# Shaping a nanobody against an acyl carrier protein

A conserved serine, which carries the phosphopantetheine arm in acyl carrier proteins, lay beside a hydrophobic patch in the binding site. The target was an acyl carrier protein from Actinomycetes, and the binder was a nanobody.

Target sequence: MRELTQQVAELVARNARAGTGDDGADLDTPLRDRGVDSLTVAGVIVDIERTFGVRFPAALITADTFTSVRSVAAAVEELTRREQDA

Starting nanobody: QVQLQESGGGLVQAGGSLRLTCALSERTLGAFVHGWFRQPPGKEREFVASLDIIFDDIHYTDSVKGRFTISRDNAENTLYLQMNSLKTEDTAVYYCAAGLGDIHRSEDAVDYWGQGTQVTVSS

Predicted complex (target, then binder):
């Protein structure tokens, strides 16, 4: 597992409510099936922006991006690359 | 500051159609549930439709099911309400709304309101 992906998985788990039991959930499990709600997603975005020094644009705040840990990590990887190229 | 701007209201004959548009500010971490409420003349504001942009959950009040369609353009950050087969009972001021909670259950979950656009359906 890539270090960035593991960091994203950890951020998602920290923002999810206790009792989801998703410590062992795979990267492709839909976030809605893990009990993640819109408030959780708002918290995840804040934590990602602080952790990686990036900003989520409105165009990426979509259902496709927040399908799973894998899709979130892919978006973060792209945003991190954009910041390095800027 | 979240800004919601409605447009597309007007006068229409019963059986006709209108499309309402709500432009939302660039991004809002406190507003992933978007929706429409309406206030008929002399009545309290009531829920019409909502869309959760993260989980694609859509809700409609019973009286508009099959006639109204809520949708969103992610690239433009714009919310739409397509209103078909309009009835005189649909006459109201329509408000764009946004929040993080289940706004279809209570308008107390709405954190941001537009200024409203008048829809008048004549017989």
């Amino acid at each position: 597992m890539r270090e960035l992906t593991q960091q994203v998985a950890e951020l998602v788990a920290r923002n999810a409510r206790a009792g989801t039991g998703d410590d062992g959930a795979d990267l492709d499990t839909p976030l809605r099936d893990r009990g993640v709600d819109s408030l959780t997603v708002a918290g995840v975005i804040v934590d990602i922006e602080r952790t990686f020094g990036v900003r989520f644009p409105a165009a990426l705040i979509t259902a496709d991006t927040f399908t799973s840990v894998r899709s979130v990590a892919a978006a973060v990887e792209e945003l991190t690359r954009r910041e390095q190229d800027a | 500051q979240v800004q919601l701007q409605e447009s597309g209201g007007g006068l229409v004959q019963a059986g006709g159609s209108l499309r309402l548009t709500c432009a939302l500010s660039e991004r809002t971490l406190g507003a992933f549930v978007h929706g429409w409420f309406r206030q008929p003349p002399g009545k309290e504001r009531e829920f019409v439709a909502s869309l959760d942009i993260i989980f694609d959950d859509i809700h409609y009040t019973d009286s508009v099911k099959g006639r109204f369609t809520i949708s969103r353009d992610n690239a433009e950050n714009t919310l739409y309400l397509q209103m078909n087969s309009l009835k005189t009972e649909d006459t109201a001021v329509y408000y764009c709304a946004a929040g993080l909670g289940d706004i279809h259950r209570s308008e107390d979950a709405v954190d941001y309101w537009g200024q409203g656009t008048q829809v008048t359906v004549s017989s």

All structures and outcomes were computed rather than measured. Numbering runs sequentially along each chain, not by an antibody scheme. Each mutant was made from the template, the best nanobody so far, and every substitution was in the binder.

## 1. L29->A

L29, in the binder's first recognition loop (CDR1), rested against target I45. The L29->A mutant was predicted to be less able to bind the target. No reliable pose emerged, but in this template alanine may have left too little nonpolar surface against the target helix.

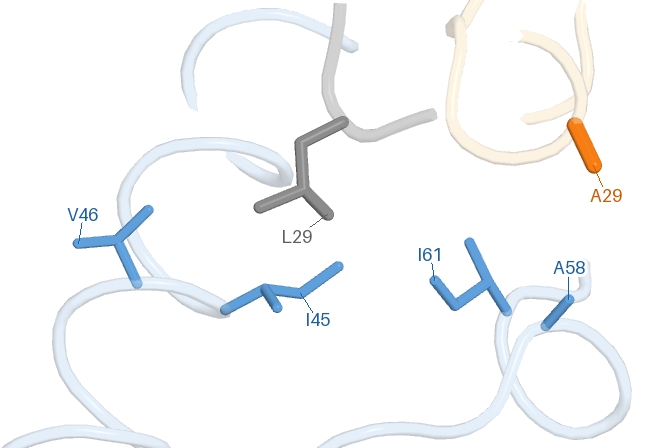
L29->A overlaid on the template's pose, with the old side chain gray, the new one orange and target I45, V46, A58 and I61 blue. Only one of the repeated predictions is pictured each time, with dashes for its possible hydrogen bonds; the text counts only contacts that most of the models share.

## 2. L29->A + V33->I

This mutant shortened L29, next to target I45, and enlarged V33, which grazed target S38. Predicted recognition was poorer than in the template. The pose was uncertain, and isoleucine apparently did not rescue the alanine substitution.

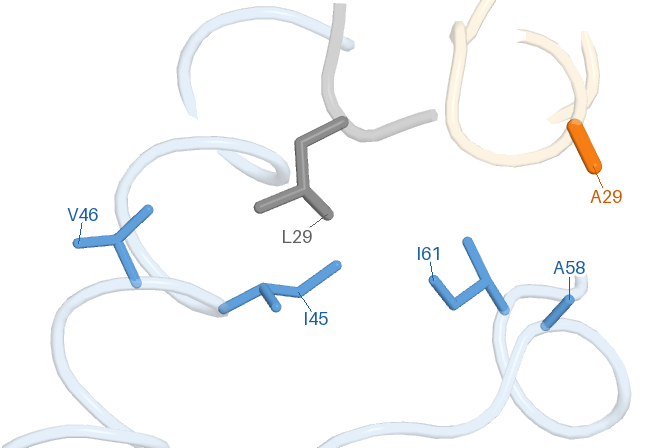
L29->A overlaid on the template's pose near target I45, V46, A58 and I61.

## 3. L29->V + F32->S

Binder L29 touched target I45, while binder F32 spanned target S38, V41, A42, I45 and I61. The prediction for L29->V + F32->S was a worse binder. Its contacts were unresolved. A small polar serine may have suited this largely hydrophobic surface poorly, although valine could also have contributed.

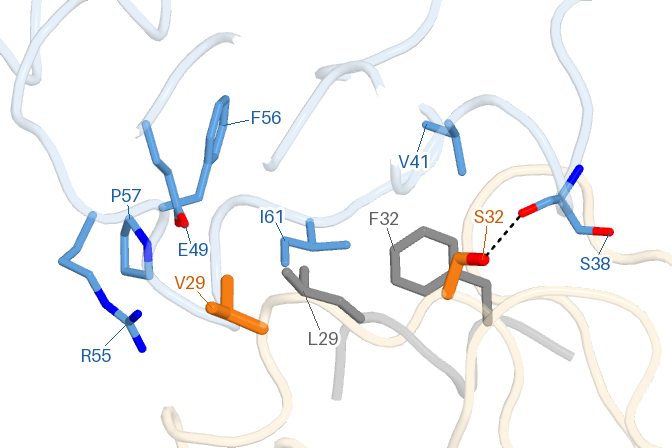
L29->V + F32->S near target S38, V41, E49 and I61.

## 4. L29->W + F55->W

Tryptophan replaced both L29, beside target I45, and CDR2 residue F55, which lay against target R32, V36 and D37 and hydrogen-bonded to that arginine through its backbone. The modelled mutant underperformed the template. It could not be placed confidently, perhaps because one or both indole rings were too bulky.

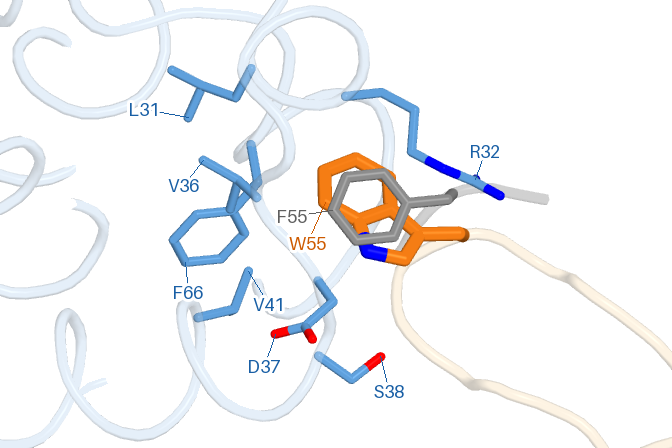
F55->W among target R32, V36, D37 and F66.

## 5. E26->Q + F55->Y

Binder E26 only brushed target R55 and A58, whereas binder F55 covered target R32, V36 and D37. Predicted binding was diminished by E26->Q + F55->Y. Without a dependable pose, neither the lost charge nor the added hydroxyl could be singled out.

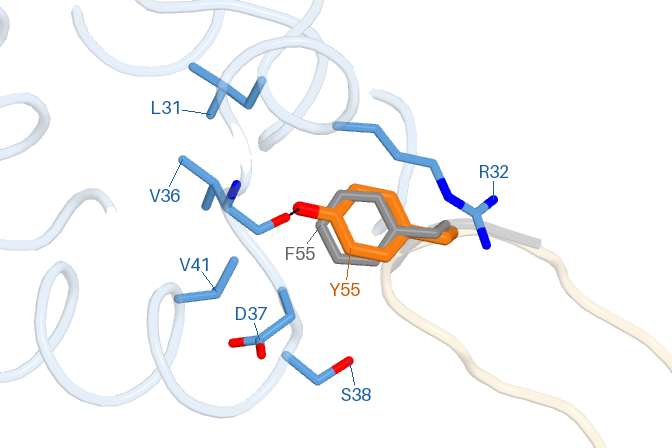
F55->Y beside target R32, V36, D37 and V41.

## 6. I53->V + I54->T

In CDR2, I53 shared a backbone hydrogen bond with target A63, and I54 nestled against target V41, I61 and F66. Modelling suggested that the mutant lost affinity. Its placement was uncertain. Threonine's hydroxyl may have been unwelcome in the nonpolar patch, though the substitutions were not tested separately.

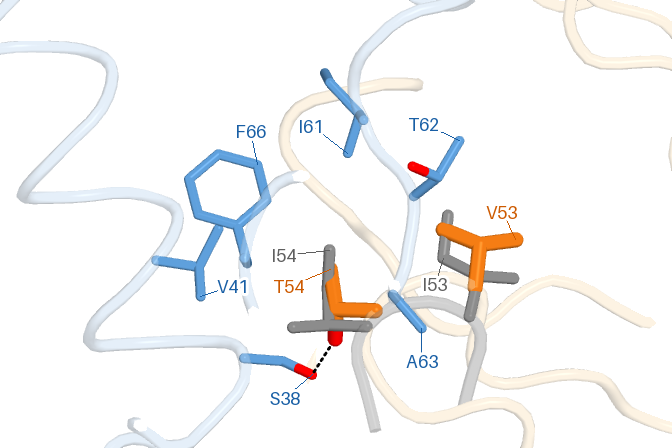
I53->V + I54->T near target V41, I61, A63 and F66.

## 7. E26->I + R27->K

Binder E26 skimmed target R55 and A58. Its neighbour R27 formed a salt bridge with target E49, hydrogen-bonded to the backbone of target F56, and touched target A58, I61 and the like-charged R55. The mutant was expected to be less able to bind. No clear pose explained this, though lysine retains arginine's charge without its broad hydrogen-bonding group.

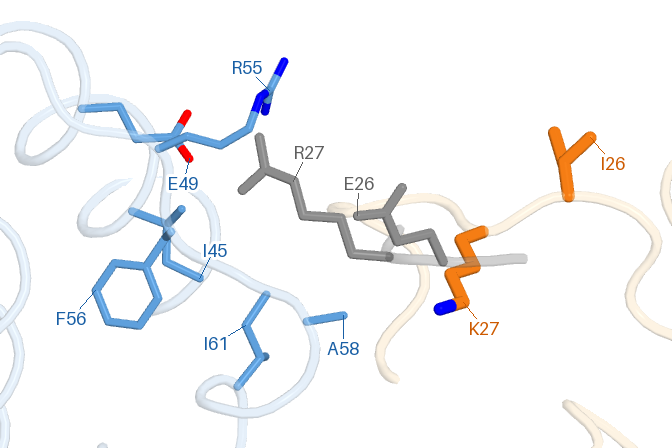
E26->I + R27->K near target E49, R55, F56 and A58.

## 8. I53->R

Binder I53 held target A63 backbone to backbone. With I53->R, predicted recognition was far poorer than in the template. The new contacts were uncertain, but a long, charged side chain may have disturbed the seating of the loop.

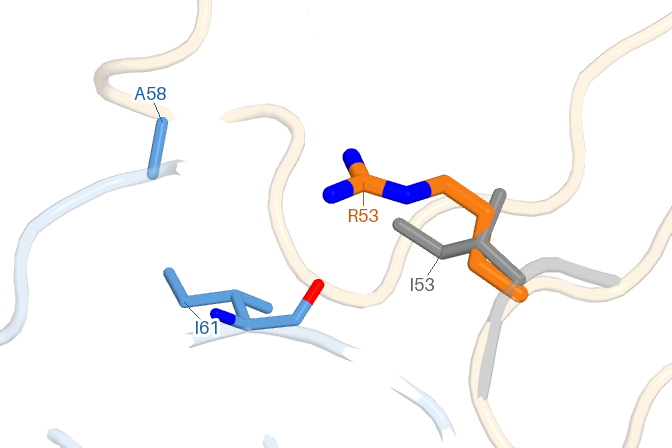
I53->R overlaid on the template's pose near target A58 and I61.

## 9. L29->M + I54->A

Binder L29 met target I45, and binder I54 met target V41, I61 and F66. L29->M + I54->A gave a worse predicted binder. No trustworthy pose resulted. Alanine probably covered less of the hydrophobic patch, although an effect of methionine could not be excluded.

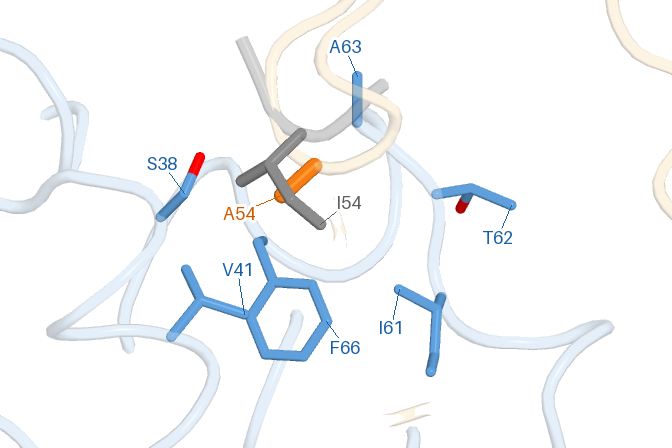
I54->A facing target V41, I61 and F66.

## 10. D52->Q + F55->Y

In CDR2, D52 hydrogen-bonded to target S38, the conserved serine, while F55 lay over target R32, V36 and D37. The mutant was computed to underperform the template. Its geometry was unresolved, but the longer, neutral glutamine may have partnered the serine less well, with tyrosine's share unknown.

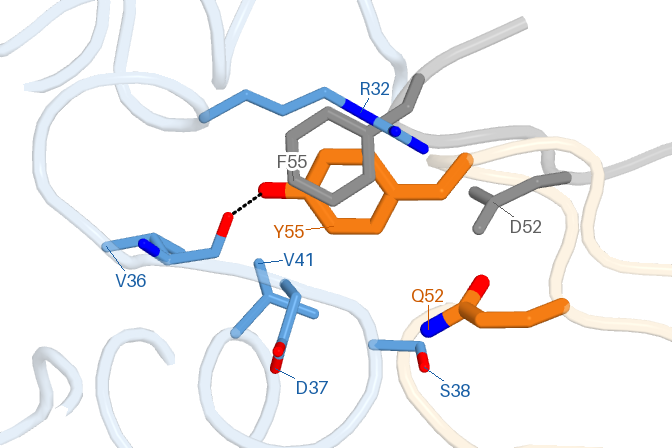
D52->Q + F55->Y near target R32, V36, D37 and S38.

## 11. D52->L

Here binder D52, the partner of target S38, was changed alone. Predicted binding was diminished by D52->L. Although the pose was unreliable, leucine's side chain cannot accept a hydrogen bond, which offered a likely explanation.

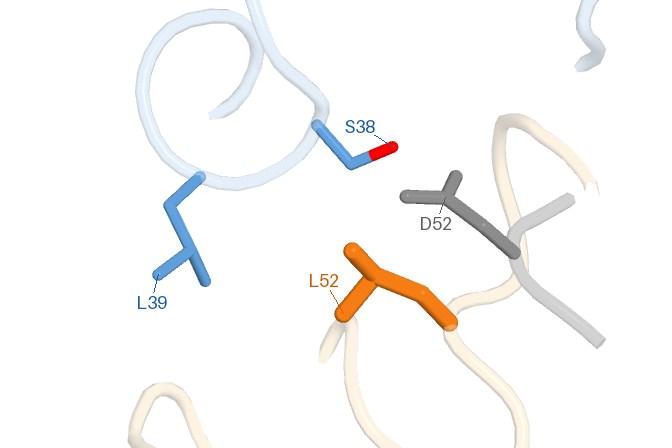
D52->L beside target S38 and L39.

## 12. F55->Y + D56->Y

Binder F55 contacted target R32, V36 and D37, while binder D56 scarcely reached target A63. Modelling suggested that the double tyrosine mutant roughly retained its affinity, and it was not carried forward.

Binder Y55 kept that packing, added target V41 and A63, and hydrogen-bonded to the backbone of target F66, but lost the backbone bond to target R32. Binder Y56 made no stable contact. Elsewhere, binder I54 gained target S38, while binder R27 lost its salt bridge to target E49 and its proximity to target R55. Gains and losses may have cancelled.

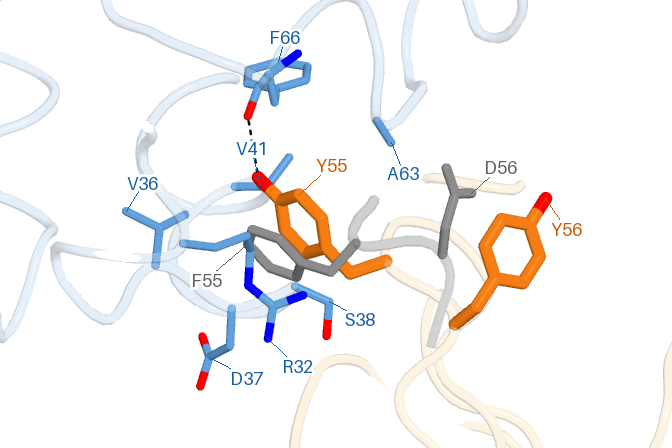
F55->Y + D56->Y near target R32, V41, A63 and F66.

## 13. D52->R

This substitution reversed the charge of binder D52, which bonded to target S38. The mutant was predicted to be far less able to bind. It had no convincing pose. Arginine, a bulky hydrogen-bond donor, probably could not stand in for a compact acceptor.

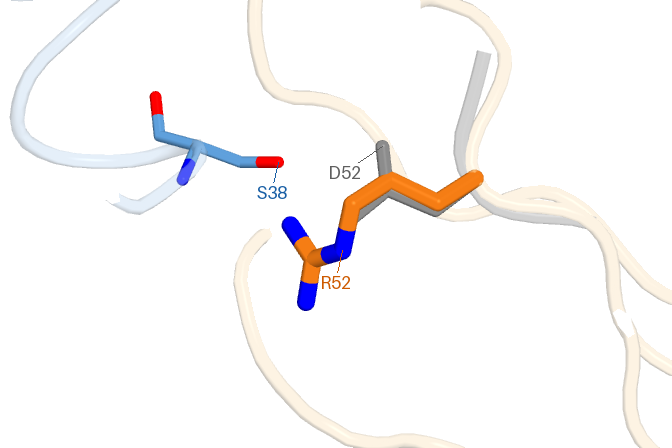
D52->R overlaid on the template's pose beside target S38.

## 14. L29->Q + V33->P

Binder L29 leaned on target I45, and binder V33 lightly touched target S38. Predicted recognition by the mutant was far poorer than by the template. Contacts could not be assigned. Glutamine brought polarity to a nonpolar contact and proline may have distorted the backbone, so either could have been responsible.

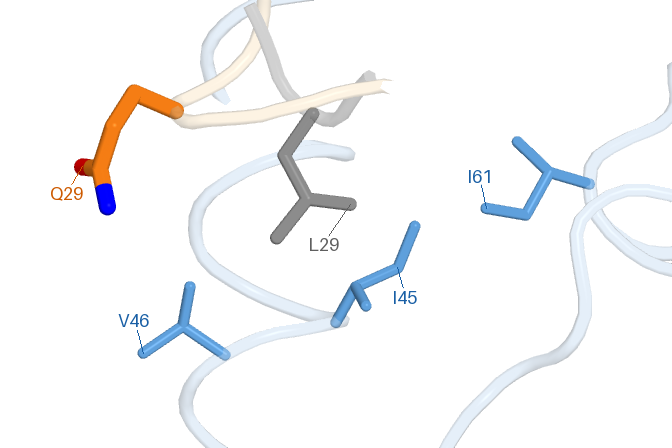
L29->Q overlaid on the template's pose near target I45, V46 and I61.

## 15. F32->L + H34->L

Binder F32 spread across target S38, V41, A42, I45 and I61, whereas binder H34 had no persistent target contact. The prediction for F32->L + H34->L was a far better binder, and it became the template.

Binder L32 kept target S38, V41 and A42 but gave up I45 and I61. Binder L34 made no lasting contact, and framework residue R72 gained a hydrogen bond to the backbone of target I61. A smaller hydrophobe at position 32 may have let the nanobody settle differently, or L34 may have helped from within the fold. Neither could be credited alone.

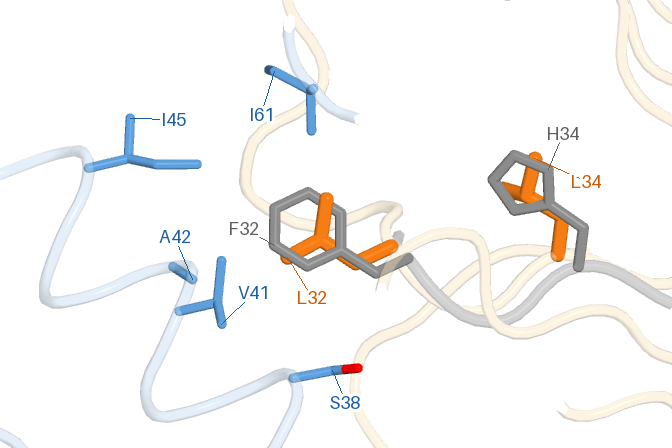
F32->L + H34->L with target S38, V41, A42, I45 and I61.

## 16. I53->L + H104->Y

Binder I53 made its backbone bond with target A63, while H104 in CDR3 had no regular contact. The modelled mutant underperformed the new template. Binder L53 kept the bond and Y104 remained unengaged, so the contacts did not explain the loss.

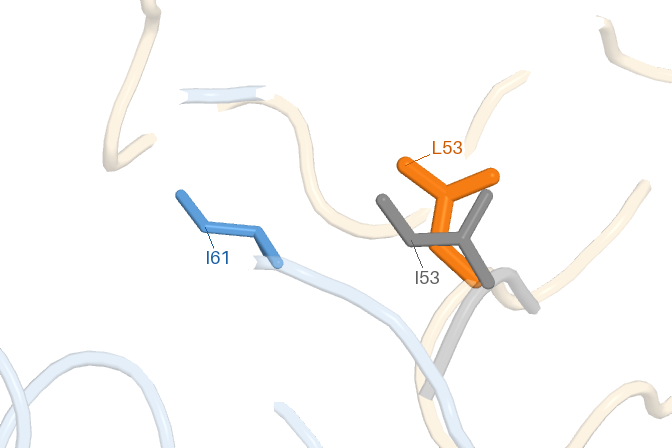
I53->L near target I61.

## 17. I53->R

Arginine again replaced binder I53, the backbone partner of target A63, now alongside L32 and L34. Predicted binding was greatly diminished.

Binder R53 lost that bond and only grazed target A58, I61, T62 and A63. In the framework, R72 lost its bonds to the backbones of target A58 and I61, and N77 lost contact with target A58. New packing of binder I54 on target T62 and binder F55 on target V41 apparently could not compensate. Arginine may have pried this edge of the interface open.

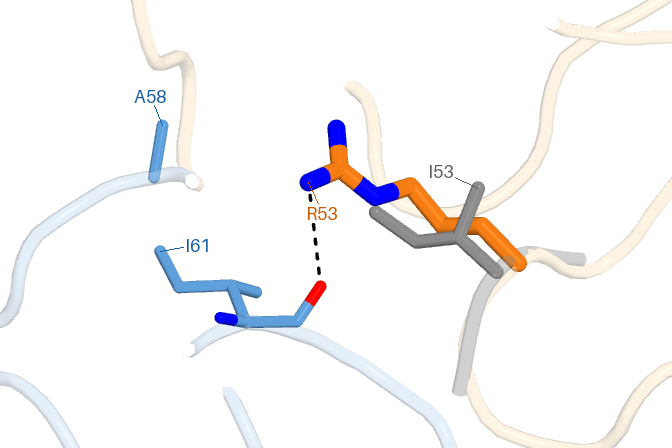
I53->R near target A58 and I61.

## 18. L29->A

Binder L29, still against target I45, was shortened in the template carrying L32 and L34. Modelling suggested that the binder gained affinity, and this mutant became the template.

Binder A29 still touched target I45, so the contacts alone did not account for the gain. The same substitution had been unfavourable in the starting nanobody, suggesting that F32->L + H34->L had repositioned CDR1 so that a methyl group fitted better.

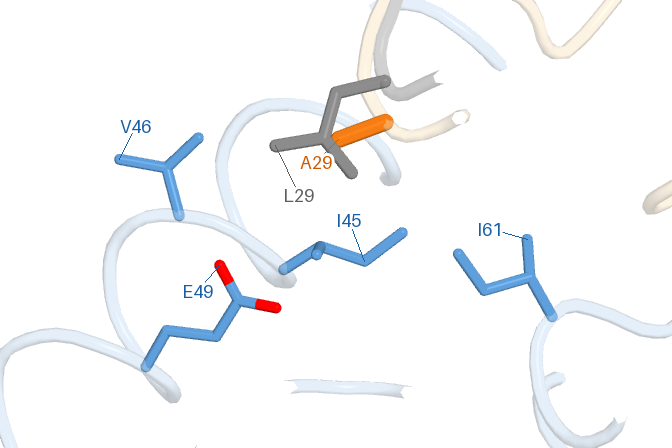
L29->A near target I45, V46, E49 and I61.

## 19. I54->G

Binder I54 rested on target V41 and F66. The I54->G mutant was predicted to be far less able to bind. No credible pose remained. Glycine removed the hydrophobic side chain and probably loosened the loop as well.

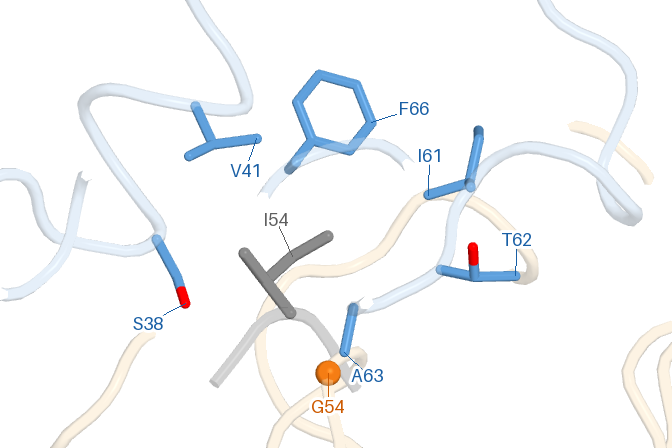
I54->G overlaid on the template's pose near target V41, I61 and F66.

## What this target wants from a binder

The best design carried L29->A + F32->L + H34->L. It was predicted to bind far better than the starting nanobody, with moderate confidence in the modelled interface.

Final nanobody: QVQLQESGGGLVQAGGSLRLTCALSERTAGALVLGWFRQPPGKEREFVASLDIIFDDIHYTDSVKGRFTISRDNAENTLYLQMNSLKTEDTAVYYCAAGLGDIHRSEDAVDYWGQGTQVTVSS

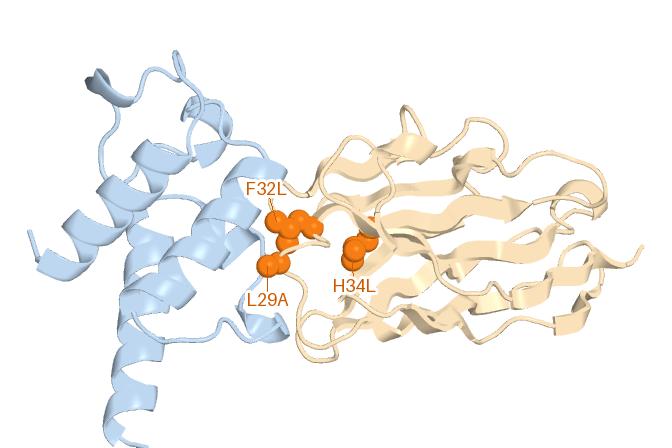
The final complex, with the target pale blue, the binder pale orange and the side chains changed by L29->A + F32->L + H34->L as orange spheres.

The predictions favoured modest nonpolar side chains against the target helix running from S38 to I45. These were leucine at binder position 32, introduced together with L34, and alanine at 29, which helped only after that pair was present. CDR3 added L100 against target L39 and A42.

In CDR2, they favoured the original residues: D52 as a compact acceptor for target S38, I53 with its backbone bond to target A63, hydrophobic I54 on target V41 and F66, and aromatic F55 over target R32, V36 and D37. Binder D57 formed a salt bridge with target R32, and framework residues R72, N74 and N77 engaged target A58, I61 and T62, though none of these four positions was varied. Binder R27 stayed beside target R55 without its original salt bridge.

The clearest things to avoid, according to the predictions, were arginine at binder position 52 or 53, glycine at 54, and L29->Q + V33->P. The reversal at position 29 also argued for retesting a rejected substitution once its neighbours have changed.